The target was protein-L-isoaspartate O-methyltransferase from Bradyrhizobium, a member of an enzyme family that repairs age-damaged proteins. Its binding site lay along a helix near the amino terminus and the neighbouring loops, a surface mixing exposed hydrophobic side chains with polar and charged ones. The binder was a three-helix miniprotein of 64 residues. All structures and changes in binding described here were predicted, and none was measured.

Target sequence: MNIREVRQLYARQILAMVGADRDKKLEKAFSAVPREHFLVGRRWHAVTPWAPHLRLPTNDPTLLYQDVVISLDPKRGVNNGSPSLHAWLMHRVGPLPGATVVHVGAGTGYFSAILAELVGKKGRVLAIEYDKSLAKFARENLRLWGNVEVLNADGKNCALPLADLIYVNFAVSRPAVTWIENLKDGGRLLFPLGTPEAEARFVGRHAMHAVALLVRRRRKEFAAEALREVSFVFAEGSDAAVGASEERRLRKALASKGWQNVSTLYWKQRAKGRCWYAAKDWALGVKS

Starting binder: MKTFKELIDEIVDLFKKYNLNNGKEIYLESVDFSEKKGVDFGDKEEWAEAYLEYVKLYVKKIQQ

Predicted starting complex, target first:
């Protein structure tokens, strides 16, 4: 069995695991992108809850074609994330043919290439990576996708095109202004809302109990849905941080079971009802 | 002895048949199961057999 056949089996497996086996465009996208071309070196380490640096054989890429998190840089805690989580999230954001997508926290570009396959030749992906060396690898890895541009920048604080989807692959304690204000009408923002935690098993800051939020713009209003609890690396940079008091309030709100009822994002406007969480200039309202 | 393809196809069929939408958790539990059995994680047929075995056990548990 050649590696292309293994990758086809991988795509089928991943989609079946998340109940998305009928999403044939997503299956084709996962089948089309060679994961091994987006990984650093040949010393691949899987990250699991009980073995964060499980060493994989260096000469068999077959083992990459399962639902594993792969360590990109163990010393910095940089990972190529869970295929099943990304498949589920991409399925939930809906169809993307011809879309303009901003991928924030692109890493080495693996999921950017999958997004590029989903949008097709008439769409485009702007892949944004904070780390200069990762952005360089992503640019090299993505050179064969003519519909992808890579930017080395702080994706929380840079100019963005108006987008049909802004897909964020790190946790923050507040949505970035540039994400909300650059959504097209009908556009969608997917980001993990969380707080940084000290976790002895991982280098760097992580949000182990973040909530994946899906925000949909309709004119000047925003619907929101809390999809599920997720774990992501927490954003780099000091200007996305909230003060200690606000961080504690958000951590307490996340520990409650009320986030499942989130239905609305109030952005720079007064909340019109009960909120699960309220900050100075934004709030997450609940269903009545 | 089943081929790697046959093992993966059977796992996929179980996920579809029983609507198992928590596949990430099931997969991670199967890794723990495999380690306890001493499975060579680098041998794709060996781990796929253990993975299938675990999914079958999981299905039995939810059927009671």
């Amino acid at each position: 069995m050649n590696i292309r056949e293994v990758r086809q089996l991988y795509a089928r497996q991943i989609l079946a695991m998340v109940g998305a086996d009928r999403d044939k465009k997503l299956e084709k996208a996962f089948s089309a992108v060679p994961r091994e071309h987006f990984l650093v070196g040949r010393r691949w380490h899987a990250v699991t809850p009980w073995a964060p640096h499980l060493r994989l054989p260096t000469n068999d890429p077959t083992l990459l074609y399962q639902d594993v998190v792969i360590s990109l840089d163990p010393k910095r805690g940089v990972n190529n994330g869970s295929p099943s989580l990304h498949a589920w999230l991409m399925h939930r954001v809906g169809p993307l043919p011809g879309a303009t997508v901003v991928h924030v926290g692109a890493g080495t570009g693996y999921f950017s290439a999958i997004l590029a396959e989903l949008v097709g030749k008439k769409g485009r992906v702007l892949a944004i990576e904070y780390d200069k060396s990762l952005a360089k690898f992503a640019r090299e890895n993505l050179r064969l996708w003519g519909n992808v541009e890579v930017l080395n920048a702080d994706g929380k604080n840079c100019a963005l095109p108006l987008a049909d989807l802004i897909y964020v692959n790190f946790a923050v304690s507040r949505p970035a202004v540039t994400w909300i204000e650059n959504l097209k009408d009908g556009g969608r923002l997917l980001f993990p809302l969380g707080t940084p935690e000290a976790e002895a098993r991982f280098v760097g800051r992580h949000a182990m109990h973040a909530v994946a939020l899906l925000v949909r713009r309709r004119r000047k209003e925003f619907a929101a849905e809390a999809l599920r609890e997720v774990s992501f690396v927490f954003a780099e940079g000091s200007d996305a941080a909230v003060g200690a008091s606000e961080e504690r309030r958000l951590r307490k709100a996340l520990a409650s079971k009320g986030w499942q009822n989130v239905s609305t994002l109030y952005w720079k406007q007064r909340a019109k009802g009960r909120c699960w969480y309220a900050a100075k200039d934004w709030a997450l309202g609940v269903k009545s | 002895m089943k081929t790697f393809k046959e093992l993966i196809d059977e796992i996929v069929d179980l996920f579809k048949k029983y609507n198992l939408n928590n596949g990430k958790e099931i997969y991670l539990e199967s890794v723990d199961f495999s380690e306890k059995k001493g499975v060579d994680f680098g041998d794709k047929e060996e781990w796929a057999e253990a993975y299938l075995e675990y999914v079958k056990l999981y299905v039995k548990k939810i059927q009671q």

In the starting model, the binder's first helix ran along the target from Met1 to Asp21, with a salt bridge between binder Asp9 and target Arg12. The second helix faced the target's Pro49, Trp50 and the stretch from Gln66 to Val68, while the third reached Thr62, Leu63 and Gln66. This binder served as the initial parent sequence.

The first design changed lysine 5 to tryptophan and glycine 23 to phenylalanine, and the target was predicted to find it a far looser partner. Binder Lys5 had rested against target Met1 and Leu9, and the backbone of Gly23 had formed a hydrogen bond with that of target Met17. The variant could not be placed reliably on the target. A ring in place of glycine may have obstructed that close backbone approach, but either bulky substitution could have been responsible.

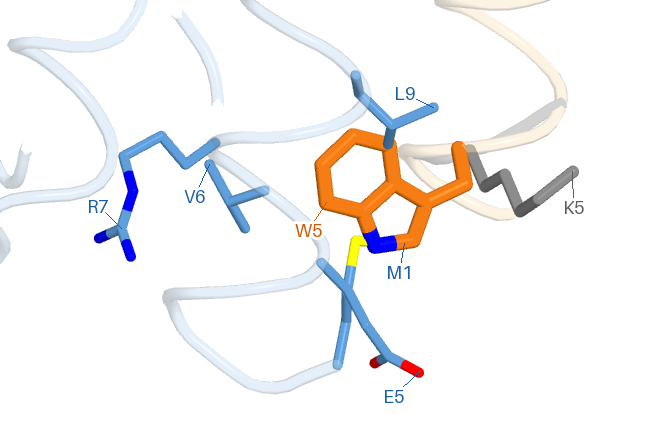
Lysine 5 to tryptophan, overlaid on the parent pose near target Met1, Glu5 and Leu9, with the old side chain gray, the new one orange and target residues blue. In every panel, a dashed line is a polar contact in that particular model; some don't hold up in repeat predictions, and the text doesn't count them.

The phenylalanine 4 to methionine variant looked, by prediction, like a worse binder than the parent sequence. The binder's aromatic ring had lain against target Met1, Leu9 and Thr62, linking the helix and a separate part of the site. With methionine, no dependable binding arrangement emerged. Hydrophobicity alone was apparently insufficient, and the broad, rigid ring may have filled the space better than a flexible chain.

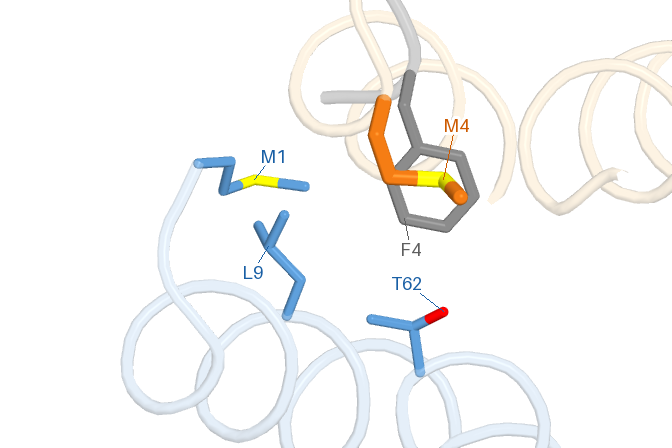
Phenylalanine 4 to methionine, with target Met1, Leu9 and Thr62.

Following the edit of lysine 24 to valine, the binder was expected to bind more weakly. Lys24, in the second helix, had only grazed target Met17, Asp67, Ser82 and Ser84, and the variant's position on the target was uncertain. Such faint contacts explained little, although valine could offer no side-chain hydrogen bond to this largely polar neighbourhood.

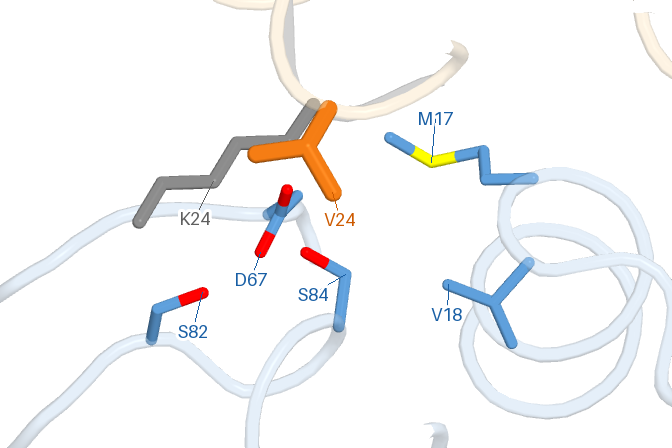
Lysine 24 to valine, with target Met17, Asp67, Ser82 and Ser84.

With lysine 16 to glutamate and asparagine 22 to glutamine, predicted engagement of the target waned sharply. Binder Lys16 had lain against target Asp21, whereas loop residue Asn22 had merely brushed target Met17. The model settled on no convincing complex. Repulsion between the new glutamate and Asp21 was a plausible cause, though its effect could not be separated from that of the loop edit.

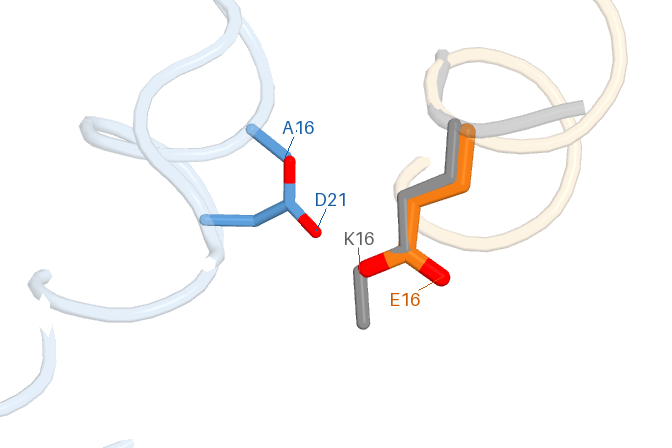
Lysine 16 to glutamate, overlaid on the parent pose beside target Ala16 and Asp21.

Carrying lysine 5 to serine and tyrosine 51 to arginine, the binder was probably much weaker than the parent sequence, according to the prediction. Serine lacked the long methylene chain that Lys5 had laid against target Met1 and Leu9. Arginine put a charge on the third helix, where Tyr51 had lightly met target Gln13 and Met17. Without a trustworthy model of the complex, the loss could not be assigned to either edit.

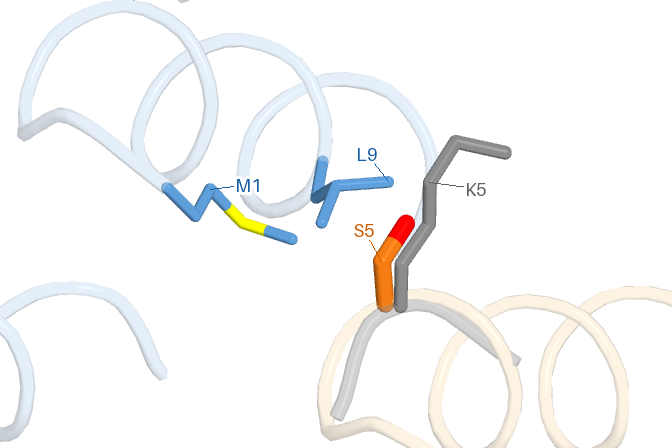
Lysine 5 to serine, overlaid on the parent pose with target Met1 and Leu9.

When phenylalanine 15 to methionine was engineered into the binder, the target was predicted to find it a looser partner. Phe15, late in the first helix, had covered target Ala16 and Met17. The variant had no well-defined place on the target. As at position 4, the result suggested that a flat aromatic face suited the nonpolar patch better than a slender thioether.

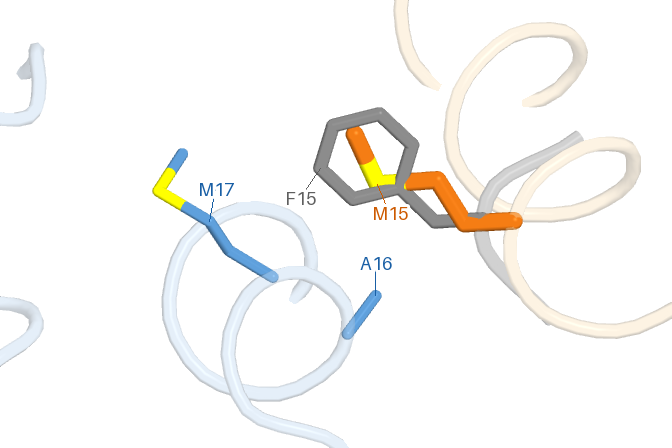
Phenylalanine 15 to methionine, with target Ala16 and Met17.

The design combining phenylalanine 4 to glutamine with glutamate 35 to valine looked like a far worse binder in the computation. The first edit put a polar amide where the ring had met target Met1, Leu9 and Thr62. The second removed a charge from a binder position that only skimmed target Trp50. The bound arrangement was left unresolved. The outcome agreed with a preference for phenylalanine at position 4, but valine may also have contributed.

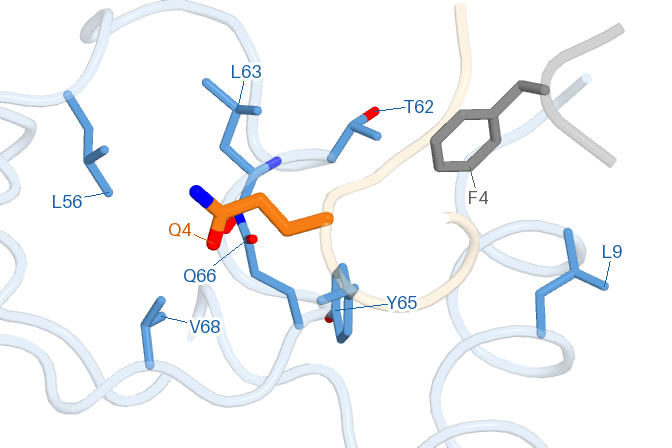
Phenylalanine 4 to glutamine, overlaid on the parent pose near target Leu9, Thr62, Leu63 and Gln66.

Following the edit of lysine 5 to isoleucine, modelled binding was weaker. Isoleucine might have seemed a natural partner for the target's Met1 and Leu9, yet it gave no reliable complex. Since the designs with tryptophan and serine here had also fared poorly, lysine's combination of a flexible stem and a water-compatible tip may have suited this position. Only isoleucine, however, was tested alone.

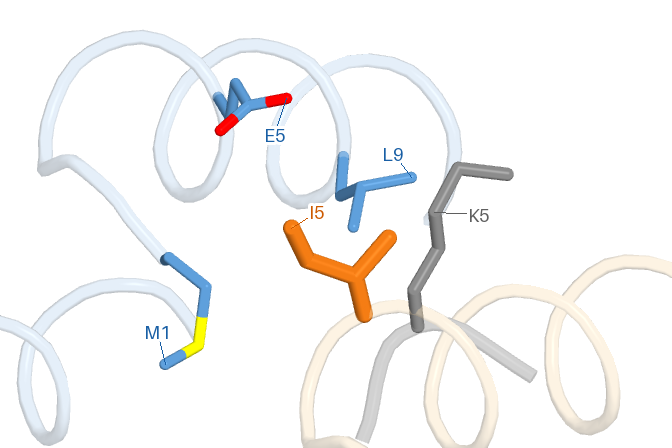
Lysine 5 to isoleucine, with target Met1, Glu5 and Leu9.

With aspartate 40 to asparagine, predicted engagement intensified greatly, and this design became the parent sequence. Neither side chain, in the loop between the binder's second and third helices, made a lasting contact with the target. Elsewhere, binder Phe4 lost touch with target Thr62, Tyr27 with Val68, and Trp47 with Leu63. The contacts therefore did not explain the gain. Removing a negative charge may have altered the loop's conformation or its longer-range electrostatics.

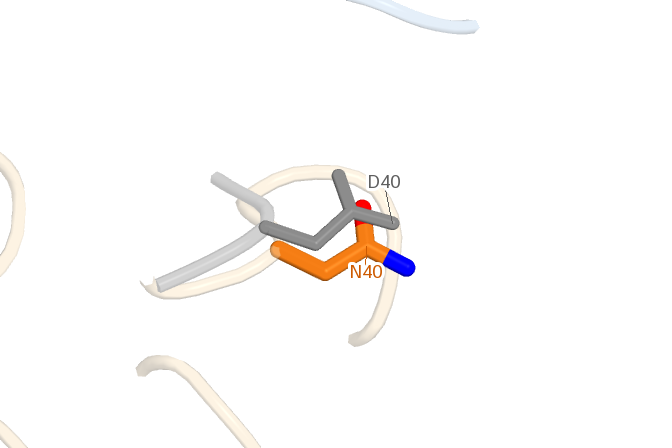
Aspartate 40 to asparagine, with no target residue close enough to be drawn.

Carrying aspartate 32 to glutamate, the binder was expected to be far weaker than the new parent sequence. Both acidic side chains leaned against target Trp50, and binder Val31 gained contact with that ring in the variant. Nothing in these contacts accounted for so large a decline, which came from adding just one methylene group.

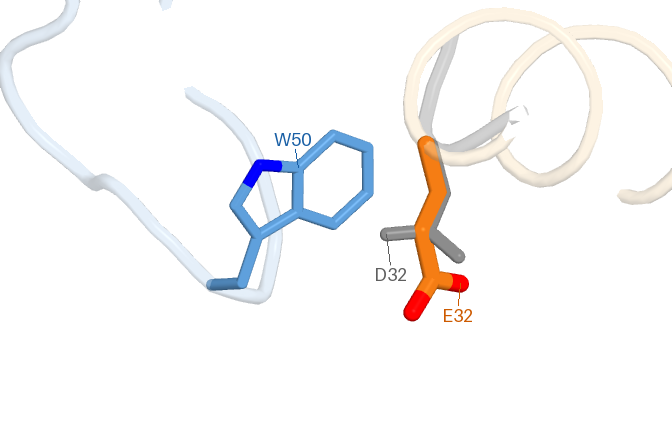
Aspartate 32 to glutamate, beside target Trp50.

When leucine 28 to phenylalanine was introduced, the target was predicted to find the binder a much looser partner. The new ring met target Pro49 and Trp50, just as leucine had. Aromatic rings often associate well with proline and tryptophan, but here the larger, stiffer group may have fitted less well. The unchanged partners left that explanation tentative.

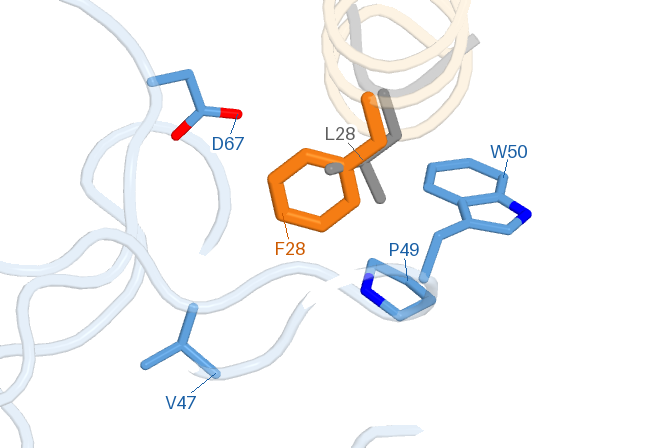
Leucine 28 to phenylalanine, with target Val47, Pro49, Trp50 and Asp67.

The lysine 24 to threonine variant looked, by prediction, like a far better binder, and it became the parent sequence. In the preceding parent, Lys24 had formed a hydrogen bond with target Ser82. Threonine instead nestled against target Asp67, and the binder moved on the surface. Binder Lys16 turned its contact with target Asp21 into a salt bridge, Glu25 reached Trp50, and Tyr27 formed a hydrogen bond with the backbone of Leu63, while Val12 and Phe15 left target Ala16. A shorter side chain may have permitted this reseating. Shortness alone was an inadequate explanation, since the similarly sized valine had fared worse. Threonine's hydroxyl may have mattered, although valine was tested before Asn40 was present.

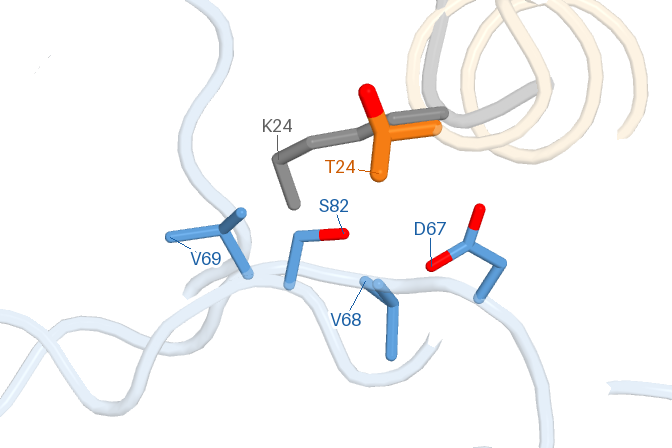
Lysine 24 to threonine, with the old binder overlaid on the new pose near target Asp67, Val68 and Ser82.

Following the edits of isoleucine 8 to alanine and glycine 42 to serine, the binder was predicted to bind more strongly, and both were carried forward. Ile8 had touched target Leu9 and Gln13, whereas alanine kept only Leu9. In the binder's loop, Ser42 formed a hydrogen bond with target Asp60, where glycine had made no persistent contact. The binder shifted again: Phe4 exchanged target Met1 for Glu5, Ile11 reached Leu9, and Val12 met Arg12. Binder Lys5 left target Leu9 and also escaped the nearby like charge of Arg12. The smaller side chain may have let the helix resettle while serine anchored the loop, but neither edit was tested alone.

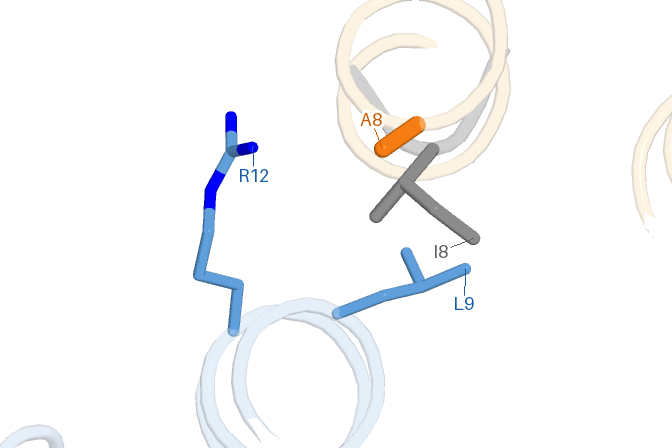
Isoleucine 8 to alanine, with the old binder overlaid on the new pose beside target Leu9 and Arg12.

With alanine 8 to methionine and lysine 44 to alanine, computed engagement waned steeply. Binder Ala8 had sat against target Leu9, and Lys44, on the third helix, had formed a salt bridge with target Glu5. No credible complex was obtained. Crowding at position 8, loss of the charge pair, or both could have caused the decline.

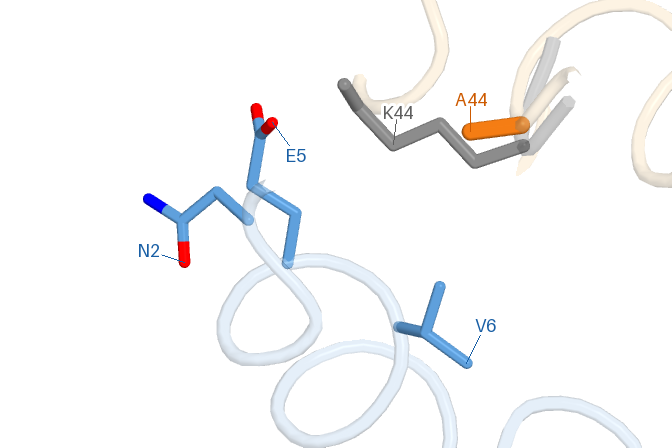
Lysine 44 to alanine, overlaid on the parent pose near target Asn2, Glu5 and Val6.

The best design overall thus combined isoleucine 8 to alanine, lysine 24 to threonine, aspartate 40 to asparagine and glycine 42 to serine. It was predicted to bind far better than the starting binder, and its interface was modelled with confidence.

Final binder: MKTFKELADEIVDLFKKYNLNNGTEIYLESVDFSEKKGVNFSDKEEWAEAYLEYVKLYVKKIQQ

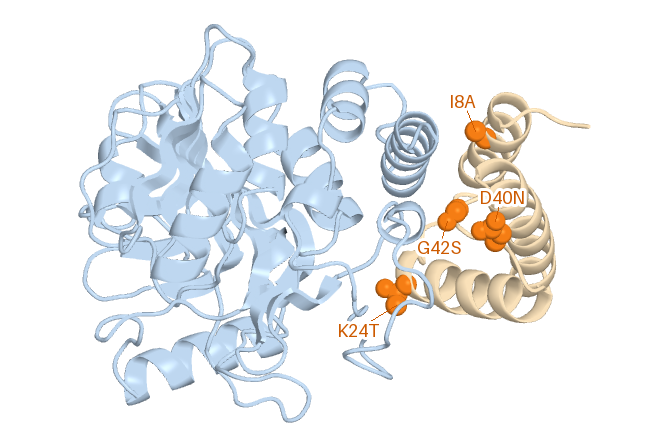
The whole final complex, with the target pale blue, the binder pale orange and side chains that differ from the start shown as orange spheres.

For this target, the predictions favored a hydrophobic face on the binder's first helix. Phe4, Ala8 and Ile11 gathered around target Leu9, and Phe15 covered Gln13 and Met17. Complementary charges flanked this face, pairing binder Asp9 with target Arg12, Lys16 with Asp21, and Lys44 with Glu5. On the second helix, compact Thr24 and Leu28 finally rested against target Trp50, while Tyr27 combined ring contacts with a hydrogen bond to the Leu63 backbone. The loop was best served by neutral Asn40 and by a Ser42 hydroxyl directed at target Asp60. Binder Phe41, Trp47 and Tyr51 completed the interface around the target's stretch from Pro57 to Gln66, although their individual contributions were not isolated.

The predictions disfavored methionine in place of Phe4 or Phe15, isoleucine at position 5, valine at 24, and enlargement of Leu28 or Asp32. Evidence from paired edits also argued, less directly, against bulk at positions 8 and 23, an acid at 16, and removal of the positive charge at 44.